The starting design was a 78-residue minibinder with three helices, modelled against the PsbP C-terminal domain-containing protein from Propionispora sp. 2/2-37. All structures and binding changes described here were computed, and none was checked by experiment.

Target: MPCLAKEYLDDELGFKITLPEEWVLVPNPSKAHEVMFIHYNKGYDSYLIIKSSLNRTGSTLDSLSDQEIKDIAYSNFEYLKDNPKFLIENKVIQVHGHKALFFITESTLNNNTPFNRIFSQFTLNDGIYTVSVVTGSSTYDEVLPEIMEMLNTFQPLERKR

Starting design: NMTEDEKLKEYKKLKKEFNKLKAEFFALHDLIKAGTATPKEKERQLKVGSEIHKSMDKILYVAGLDDMKESDSLIKKL

Predicted structure:
């Protein structure tokens, strides 16, 4: 089936992605370092947030072993106290050829209709990026492939001066 | 502080408010995409978008997902 996907270019945050057109940008002038997309289809209870900050130290995950990345991730999420229920537990993937933390969790707040969270963090050029998705469980099977395809298209752009 | 029942009730309330904002946002989005939006309608969509962001912050907090706002904590620990 043909996919009606379009590019989203953000030269302020220094990246571009390809997403299905149903993911609609929600502008927020007061939050200069993040973008949010919400899904146009009423049955998709799904949100995508991409945050960026400048990587002033030049640190990357590439210099770490996969186990070192996982250890830091476990430490960080223990601080948040939610003891997440992992569907995919702290995994290292690649985004544009760079190591990225990746995990999928299930919310415990709503036992009958749980939310799934898809998370990735990585660096590209001078940017640190966090990709966070929340979706209702009924659309998870459709959302996950869309997010993985978007991550596969995630590329750096030259930042606007 | 909140029980699981209180969290669920608050979540449902916030979600109802969010869906109202979402409906107005998409109505305004359609006007902008069609090129028929007035300057006032463009201004309104920015305000609705800002309210959507605030509503999402509250929803994520109640759902225990507010770590989605941490942009660089993993990398900065390097």
């Amino acid at each position: 089936m043909p996919c009606l996907a379009k590019e989203y270019l953000d030269d302020e945050l220094g990246f571009k992605i390809t997403l299905p057109e149903e993911w609609v940008l929600v502008p927020n002038p007061s939050k200069a370092h993040e973008v949010m997309f919400i899904h146009y289809n009423k049955g998709y209870d799904s949100y995508l947030i991409i945050k960026s900050s400048l990587n002033r130290t030049g640190s990357t995950l590439d210099s770490l072993s996969d186990q070192e990345i996982k250890d830091i991730a476990y430490s960080n999420f223990e601080y948040l106290k939610d003891n997440p229920k992992f569907l995919i537990e702290n995994k290292v993937i690649q985004v544009h050829g760079h190591k990225a933390l990746f995990f999928i969790t299930e919310s415990t707040l709503n036992n009958n209709t749980p939310f799934n969270r898809i998370f990735s963090q990585f660096t590209l050029n001078d940017g640190i990026y966090t990709v966070s998705v929340v979706t209702g469980s009924s659309t998870y099977d459709e959302v996950l492939p869309e997010i993985m395809e978007m991550l596969n298209t995630f590329q750096p752009l030259e930042r606007k001066r | 502080n909140m029980t699981e029942d209180e969290k669920l009730k608050e979540y449902k309330k916030l979600k109802k408010e969010f869906n109202k904002l979402k409906a107005e946002f998409f109505a305004l989005h359609d006007l902008i995409k069609a090129g028929t939006a007035t300057p006032k309608e463009k201004e309104r969509q920015l305000k609705v978008g800002s309210e959507i962001h605030k509503s999402m912050d509250k929803i994520l907090y109640v759902a225990g997902l507010d770590d989605m706002k941490e942009s660089d904590s993993l990398i900065k620990k390097l």

Binder helices 1 and 2 lay across a target sheet and its loops, with F25, F26, I52 and M56 covering a patch formed by target V24, V26, M36, I38 and Y47. Helix 3 ran past target K51, R117 and Q121. Each variant was compared with the parent sequence, the best design up to that point.

## Variant 1

F25P in helix 1, together with G64R in a loop, sharply decreased predicted affinity. Binder F25 had covered target V26, P27 and I38, whereas proline made no lasting contact. R64 only grazed target N83 and P84. Losing the ring and straining the helix with proline probably both hurt, although the mutations were not separated.

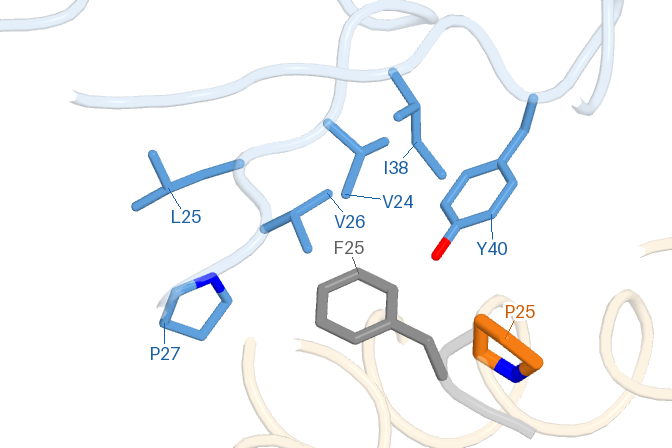
F25P near target V26, P27 and I38, with the old side chain gray, the new one orange and target residues blue. Throughout, dashed lines are the polar contacts of just the one model drawn; the discussion ignores those that don't recur across predictions.

## Variant 2

S50D in helix 2 scored level with the parent sequence and was dropped. Serine and aspartate both merely brushed target P27 and N28, suggesting a peripheral position where the charge found no partner.

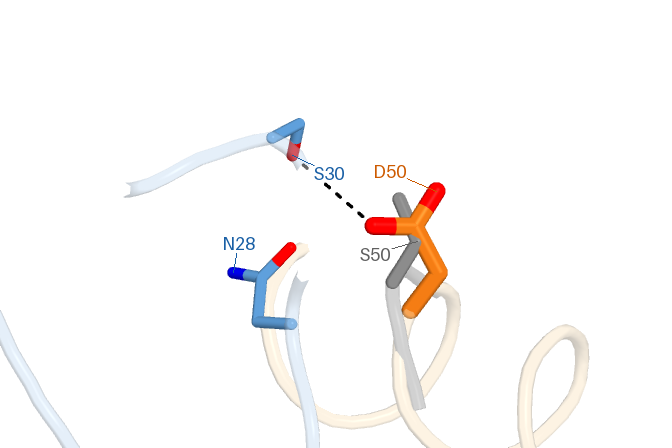
S50D beside target N28 and S30.

## Variant 3

K7M in helix 1 and M68W in helix 3 left predicted affinity essentially unchanged and were not kept. Binder position 7 loosened its contact with target L109, while tryptophan exchanged methionine's contact with target R117 for I49 and S132. The larger ring apparently moved contacts without improving them.

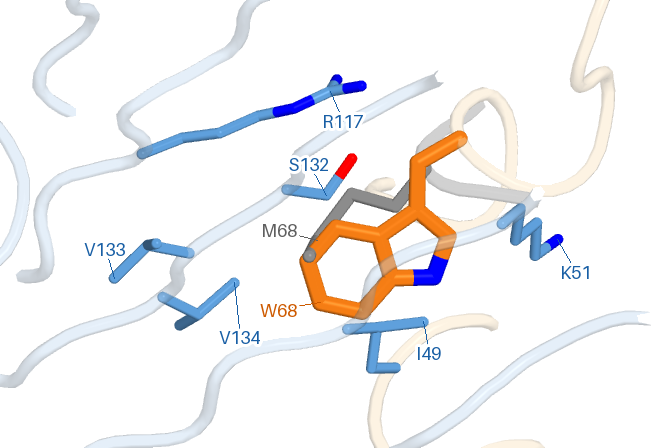
M68W among target I49, R117 and S132.

## Variant 4

D67E, K69L and S71K, all in helix 3, were computed to be neutral together. Binder position 67 lost its salt bridge to target R117, against which L69 now rested. A backbone hydrogen bond from position 71 switched from target Q121 to N76. These exchanges may have offset each other, and the parent sequence stood.

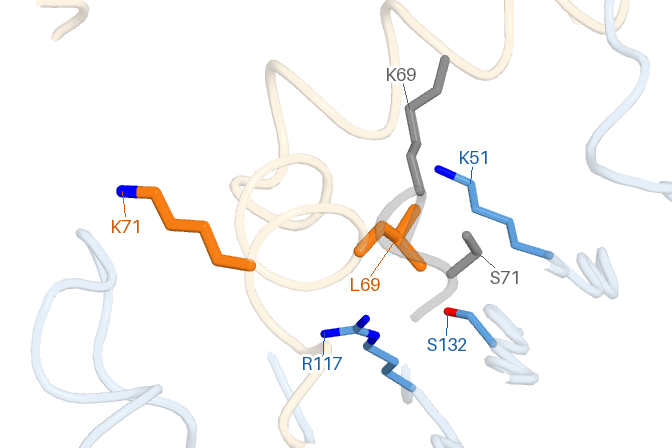
S71K and K69L with target K51, R117 and S132, the old binder overlaid on the new pose.

## Variant 5

The calculation strongly disfavored L46M with I52Y, both in helix 2. Methionine kept target P27 and added P29, while tyrosine reached beyond target V26 to M36 and I38. Binder F26 lost target H39. The added contacts do not explain the decline, though tyrosine may have crowded this hydrophobic patch.

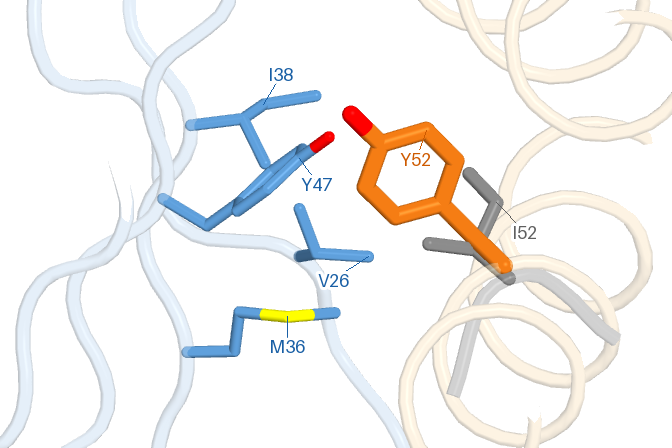
I52Y against target V26, M36 and I38.

## Variant 6

E4Q and H29Y in helix 1, with D67T in helix 3, increased predicted affinity and gave a new parent sequence. Tyrosine retained target V24 and extended to Y40. Threonine replaced the salt bridge to target R117 with a hydrogen bond and close packing. Q4 lay loosely near target D82, where removing a negative charge may have helped. No single mutation could be credited.

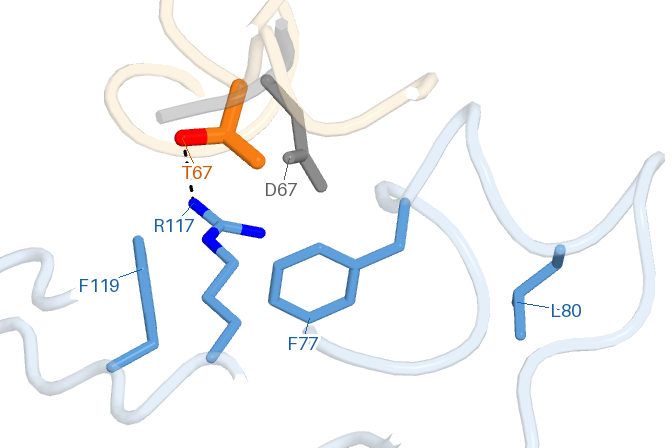
D67T near target L80, R117 and F119.

## Variant 7

Q4E, Y11Q and K15F, all in helix 1, scored far below the parent sequence. Binder Y11 had spanned target L109, T113 and F115, but glutamine retained only L109. F15 gave up the salt bridge to target D45, and E4 made no persistent contact. The helix plausibly suffered from losing both aromatic cover and charge pairing.

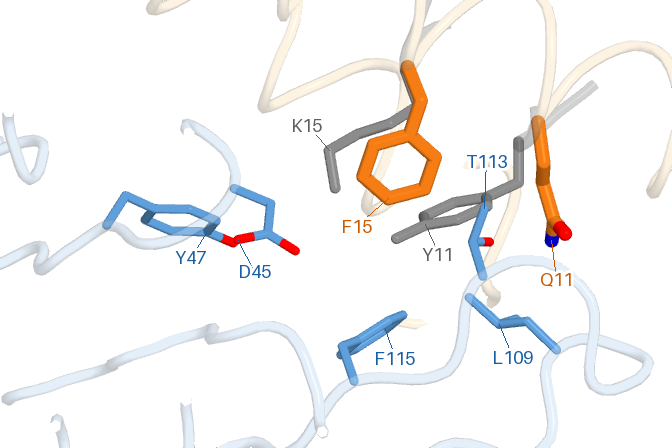
Y11Q and K15F with target D45, L109, T113 and F115.

## Variant 8

S71H in helix 3 was computed to be favorable and was carried forward. Serine had touched target F119 and made a backbone hydrogen bond to Q121. Histidine instead settled against target K51, S52 and I128 to T130, hydrogen bonding to S53 and T130. This lone mutation suggested that the partly polar strand surface suited a flat ring able to form hydrogen bonds.

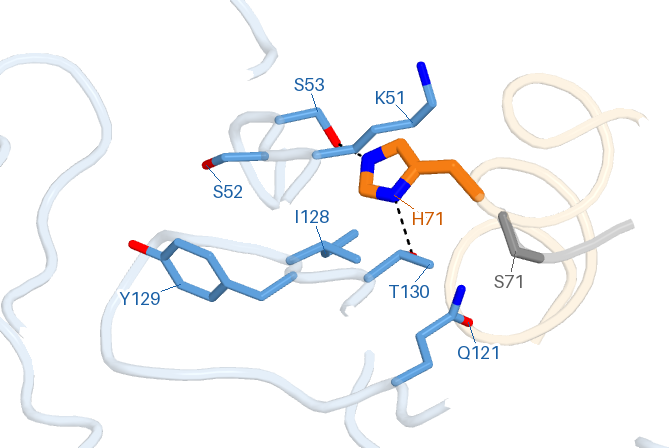
S71H against target K51, S53, I128 and T130.

## Variant 9

F18M and I32V in helix 1, plus L74P in helix 3, neither raised nor lowered predicted affinity appreciably and were set aside. M18 stayed against target Y47, and position 32 remained off the interface. Proline kept target I72 but lost L61 and Q121. The pose shifted, and binder K22 engaged target D45 and Y47, perhaps compensating.

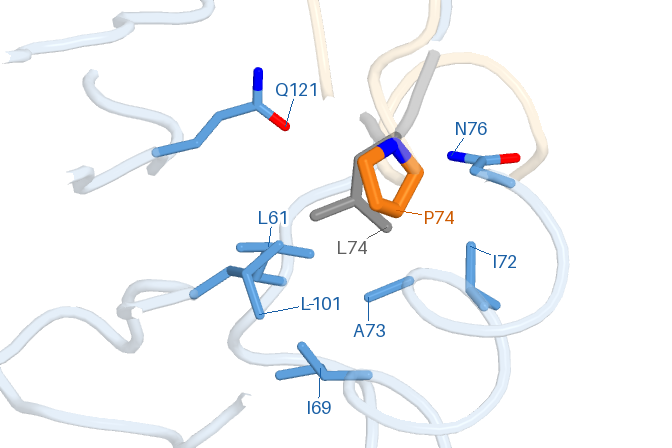
L74P near target L61, I72 and Q121.

## Variant 10

I52L in helix 2 tied with the parent sequence, which was retained. Leucine kept target V26 and added I38, while binder F25 lost I38 and F26 lost target H39. A similarly sized aliphatic side chain seemed to redistribute the packing without net benefit.

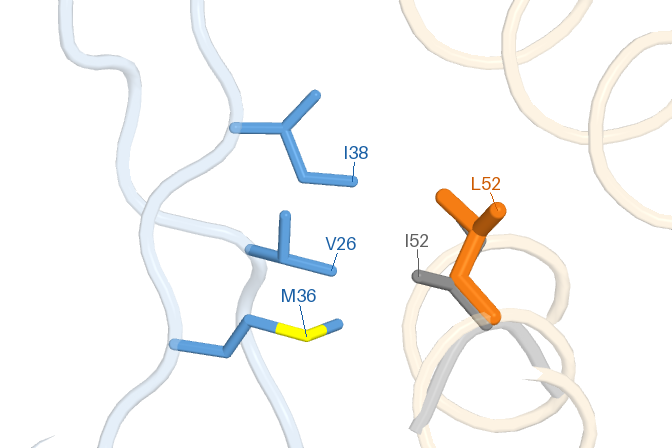
I52L beside target V26, M36 and I38.

## Variant 11

F18Q in helix 1 with T67I in helix 3 was superior by the score, and both were adopted. Glutamine preserved the contact with target Y47 and added a hydrogen bond to it. Isoleucine stayed against target K51 and reached I49, a good match for a nonpolar side chain. Binder Q4 and L8 also gained contacts along the target loop from L109 to N112. Either mutation could have driven the gain.

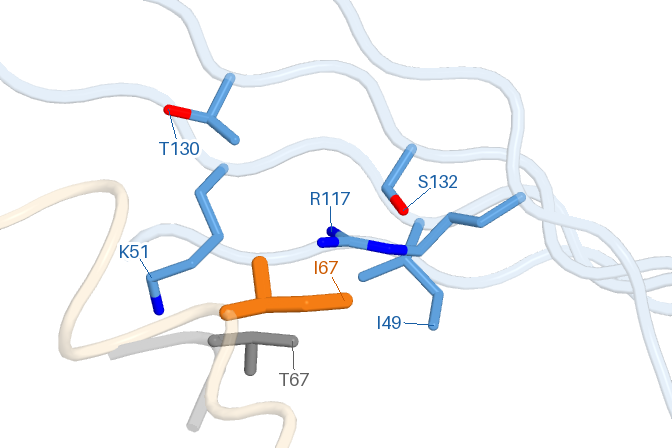
T67I near target I49 and K51.

## Variant 12

Predicted affinity decreased with L65F, in the loop before helix 3. Phenylalanine retained target F115 and R117 and added L80, P84 and T105. However, binder K15 lost its hydrogen bond to target Y47, I52 lost target V26, and I67 lost target I49. The bulkier ring may have displaced the surrounding helices.

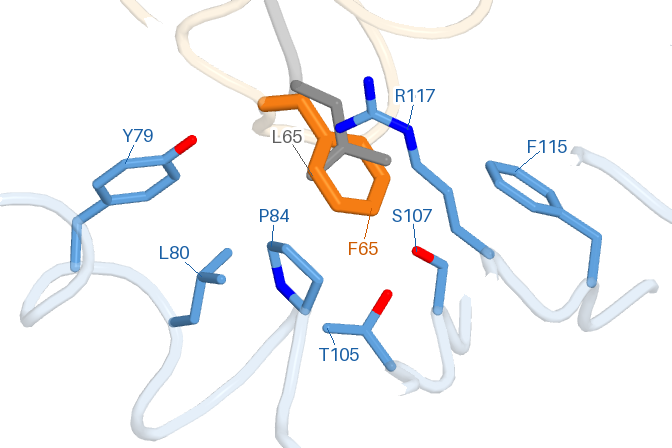
L65F among target L80, P84, T105, F115 and R117.

## Variant 13

G49S in helix 2 and M68F in helix 3 were jointly computed to be unfavorable. Serine pressed against target V26 and P27, which glycine had only skimmed, and binder F25 lost P27. F68 had little of methionine's contact with target K51. Since tryptophan had been tolerated at position 68 in an earlier background, crowding at position 49 was a plausible but unproven cause.

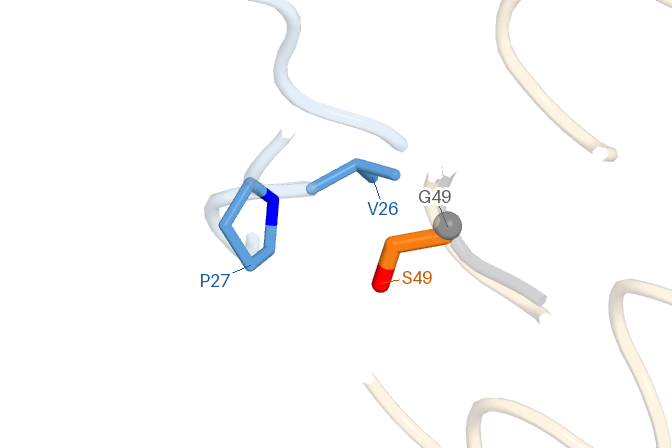
G49S facing target V26 and P27.

## Variant 14

L8I with K15H, both in helix 1, was inferior by the score. Isoleucine kept target L109 but lost N110 and N112. Histidine hydrogen bonded to target D45, without lysine's salt bridge or its bond to Y47. As in variant 7, the long cationic side chain may have been missed.

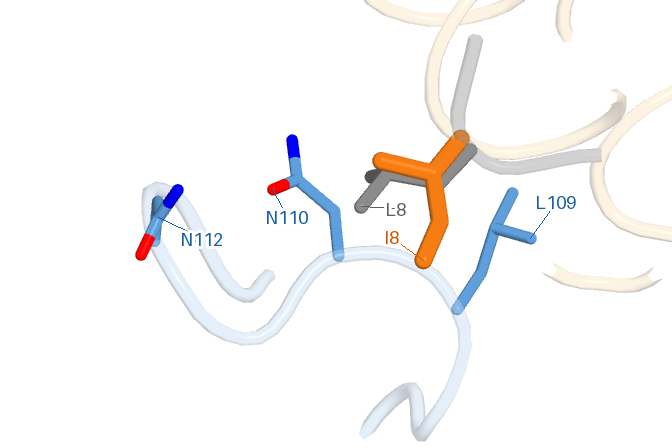
L8I beside target L109, N110 and N112.

## Variant 15

A large decrease in predicted affinity followed D5S in helix 1 with K69F and H71Q in helix 3. Serine lost the hydrogen bond to target N110, and F69 left target Y79 and scarcely reached R117. Q71 abandoned the site around target S53 and T130, making just a backbone hydrogen bond to Q121. Given variant 8, removing histidine probably contributed substantially.

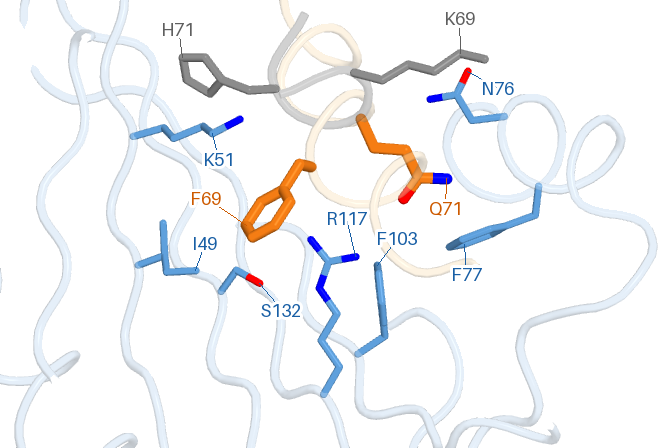
H71Q and K69F with target K51, N76 and R117, the old binder overlaid on the new pose.

## Variant 16

D5L and K22Y in helix 1 were disfavored by the calculation. Leucine touched target N110 but no longer hydrogen bonded to it. Tyrosine lay against target I38 and Y44, forfeiting lysine's bonds to D45 and Y47, and binder K15 and Q18 also lost their bonds to Y47. The new packing apparently could not replace this polar network.

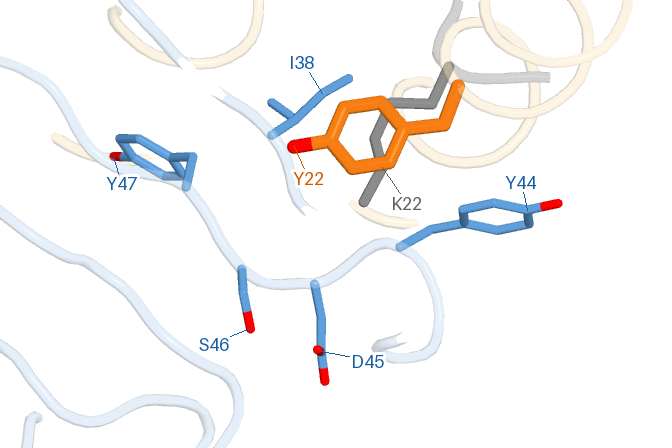
K22Y near target I38, Y44, D45 and Y47.

## Final design and target preferences

Variant 11 was the best overall. It carried E4Q, F18Q, H29Y, D67I and S71H, scored far above the starting design and had a confidently predicted interface.

Final design: NMTQDEKLKEYKKLKKEQNKLKAEFFALYDLIKAGTATPKEKERQLKVGSEIHKSMDKILYVAGLDIMKEHDSLIKKL

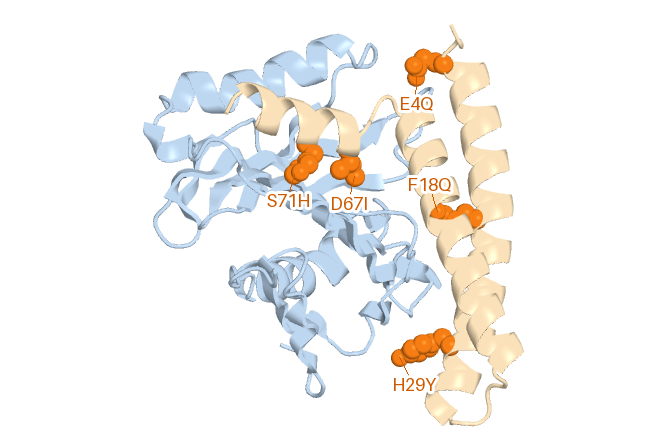
The final complex, with the target pale blue, the binder pale orange and side chains that differ from the start shown as orange spheres.

The predictions favored aromatic side chains at binder positions 25, 26 and 29, over target V24, V26, I38 and Y40, and at position 11, against target L109 and F115. Target D45 and Y47 were best matched by binder K15, Q18 and K22, which supplied positive charge and hydrogen bonds, while the loop around target N110 suited binder Q4, D5 and L8. In helix 3, the calculation favored isoleucine at 67, against target I49 and K51, and histidine at 71, bonded to target S53 and T130. That histidine was the only gain shown by a single mutation, and most other preferences were inferred from combined changes.

The predictions argued against proline at binder position 25, rings in place of K15 or K22, and extra bulk at 65 and possibly at 49 and 52. Added contacts often failed to raise predicted affinity when established ones were lost elsewhere.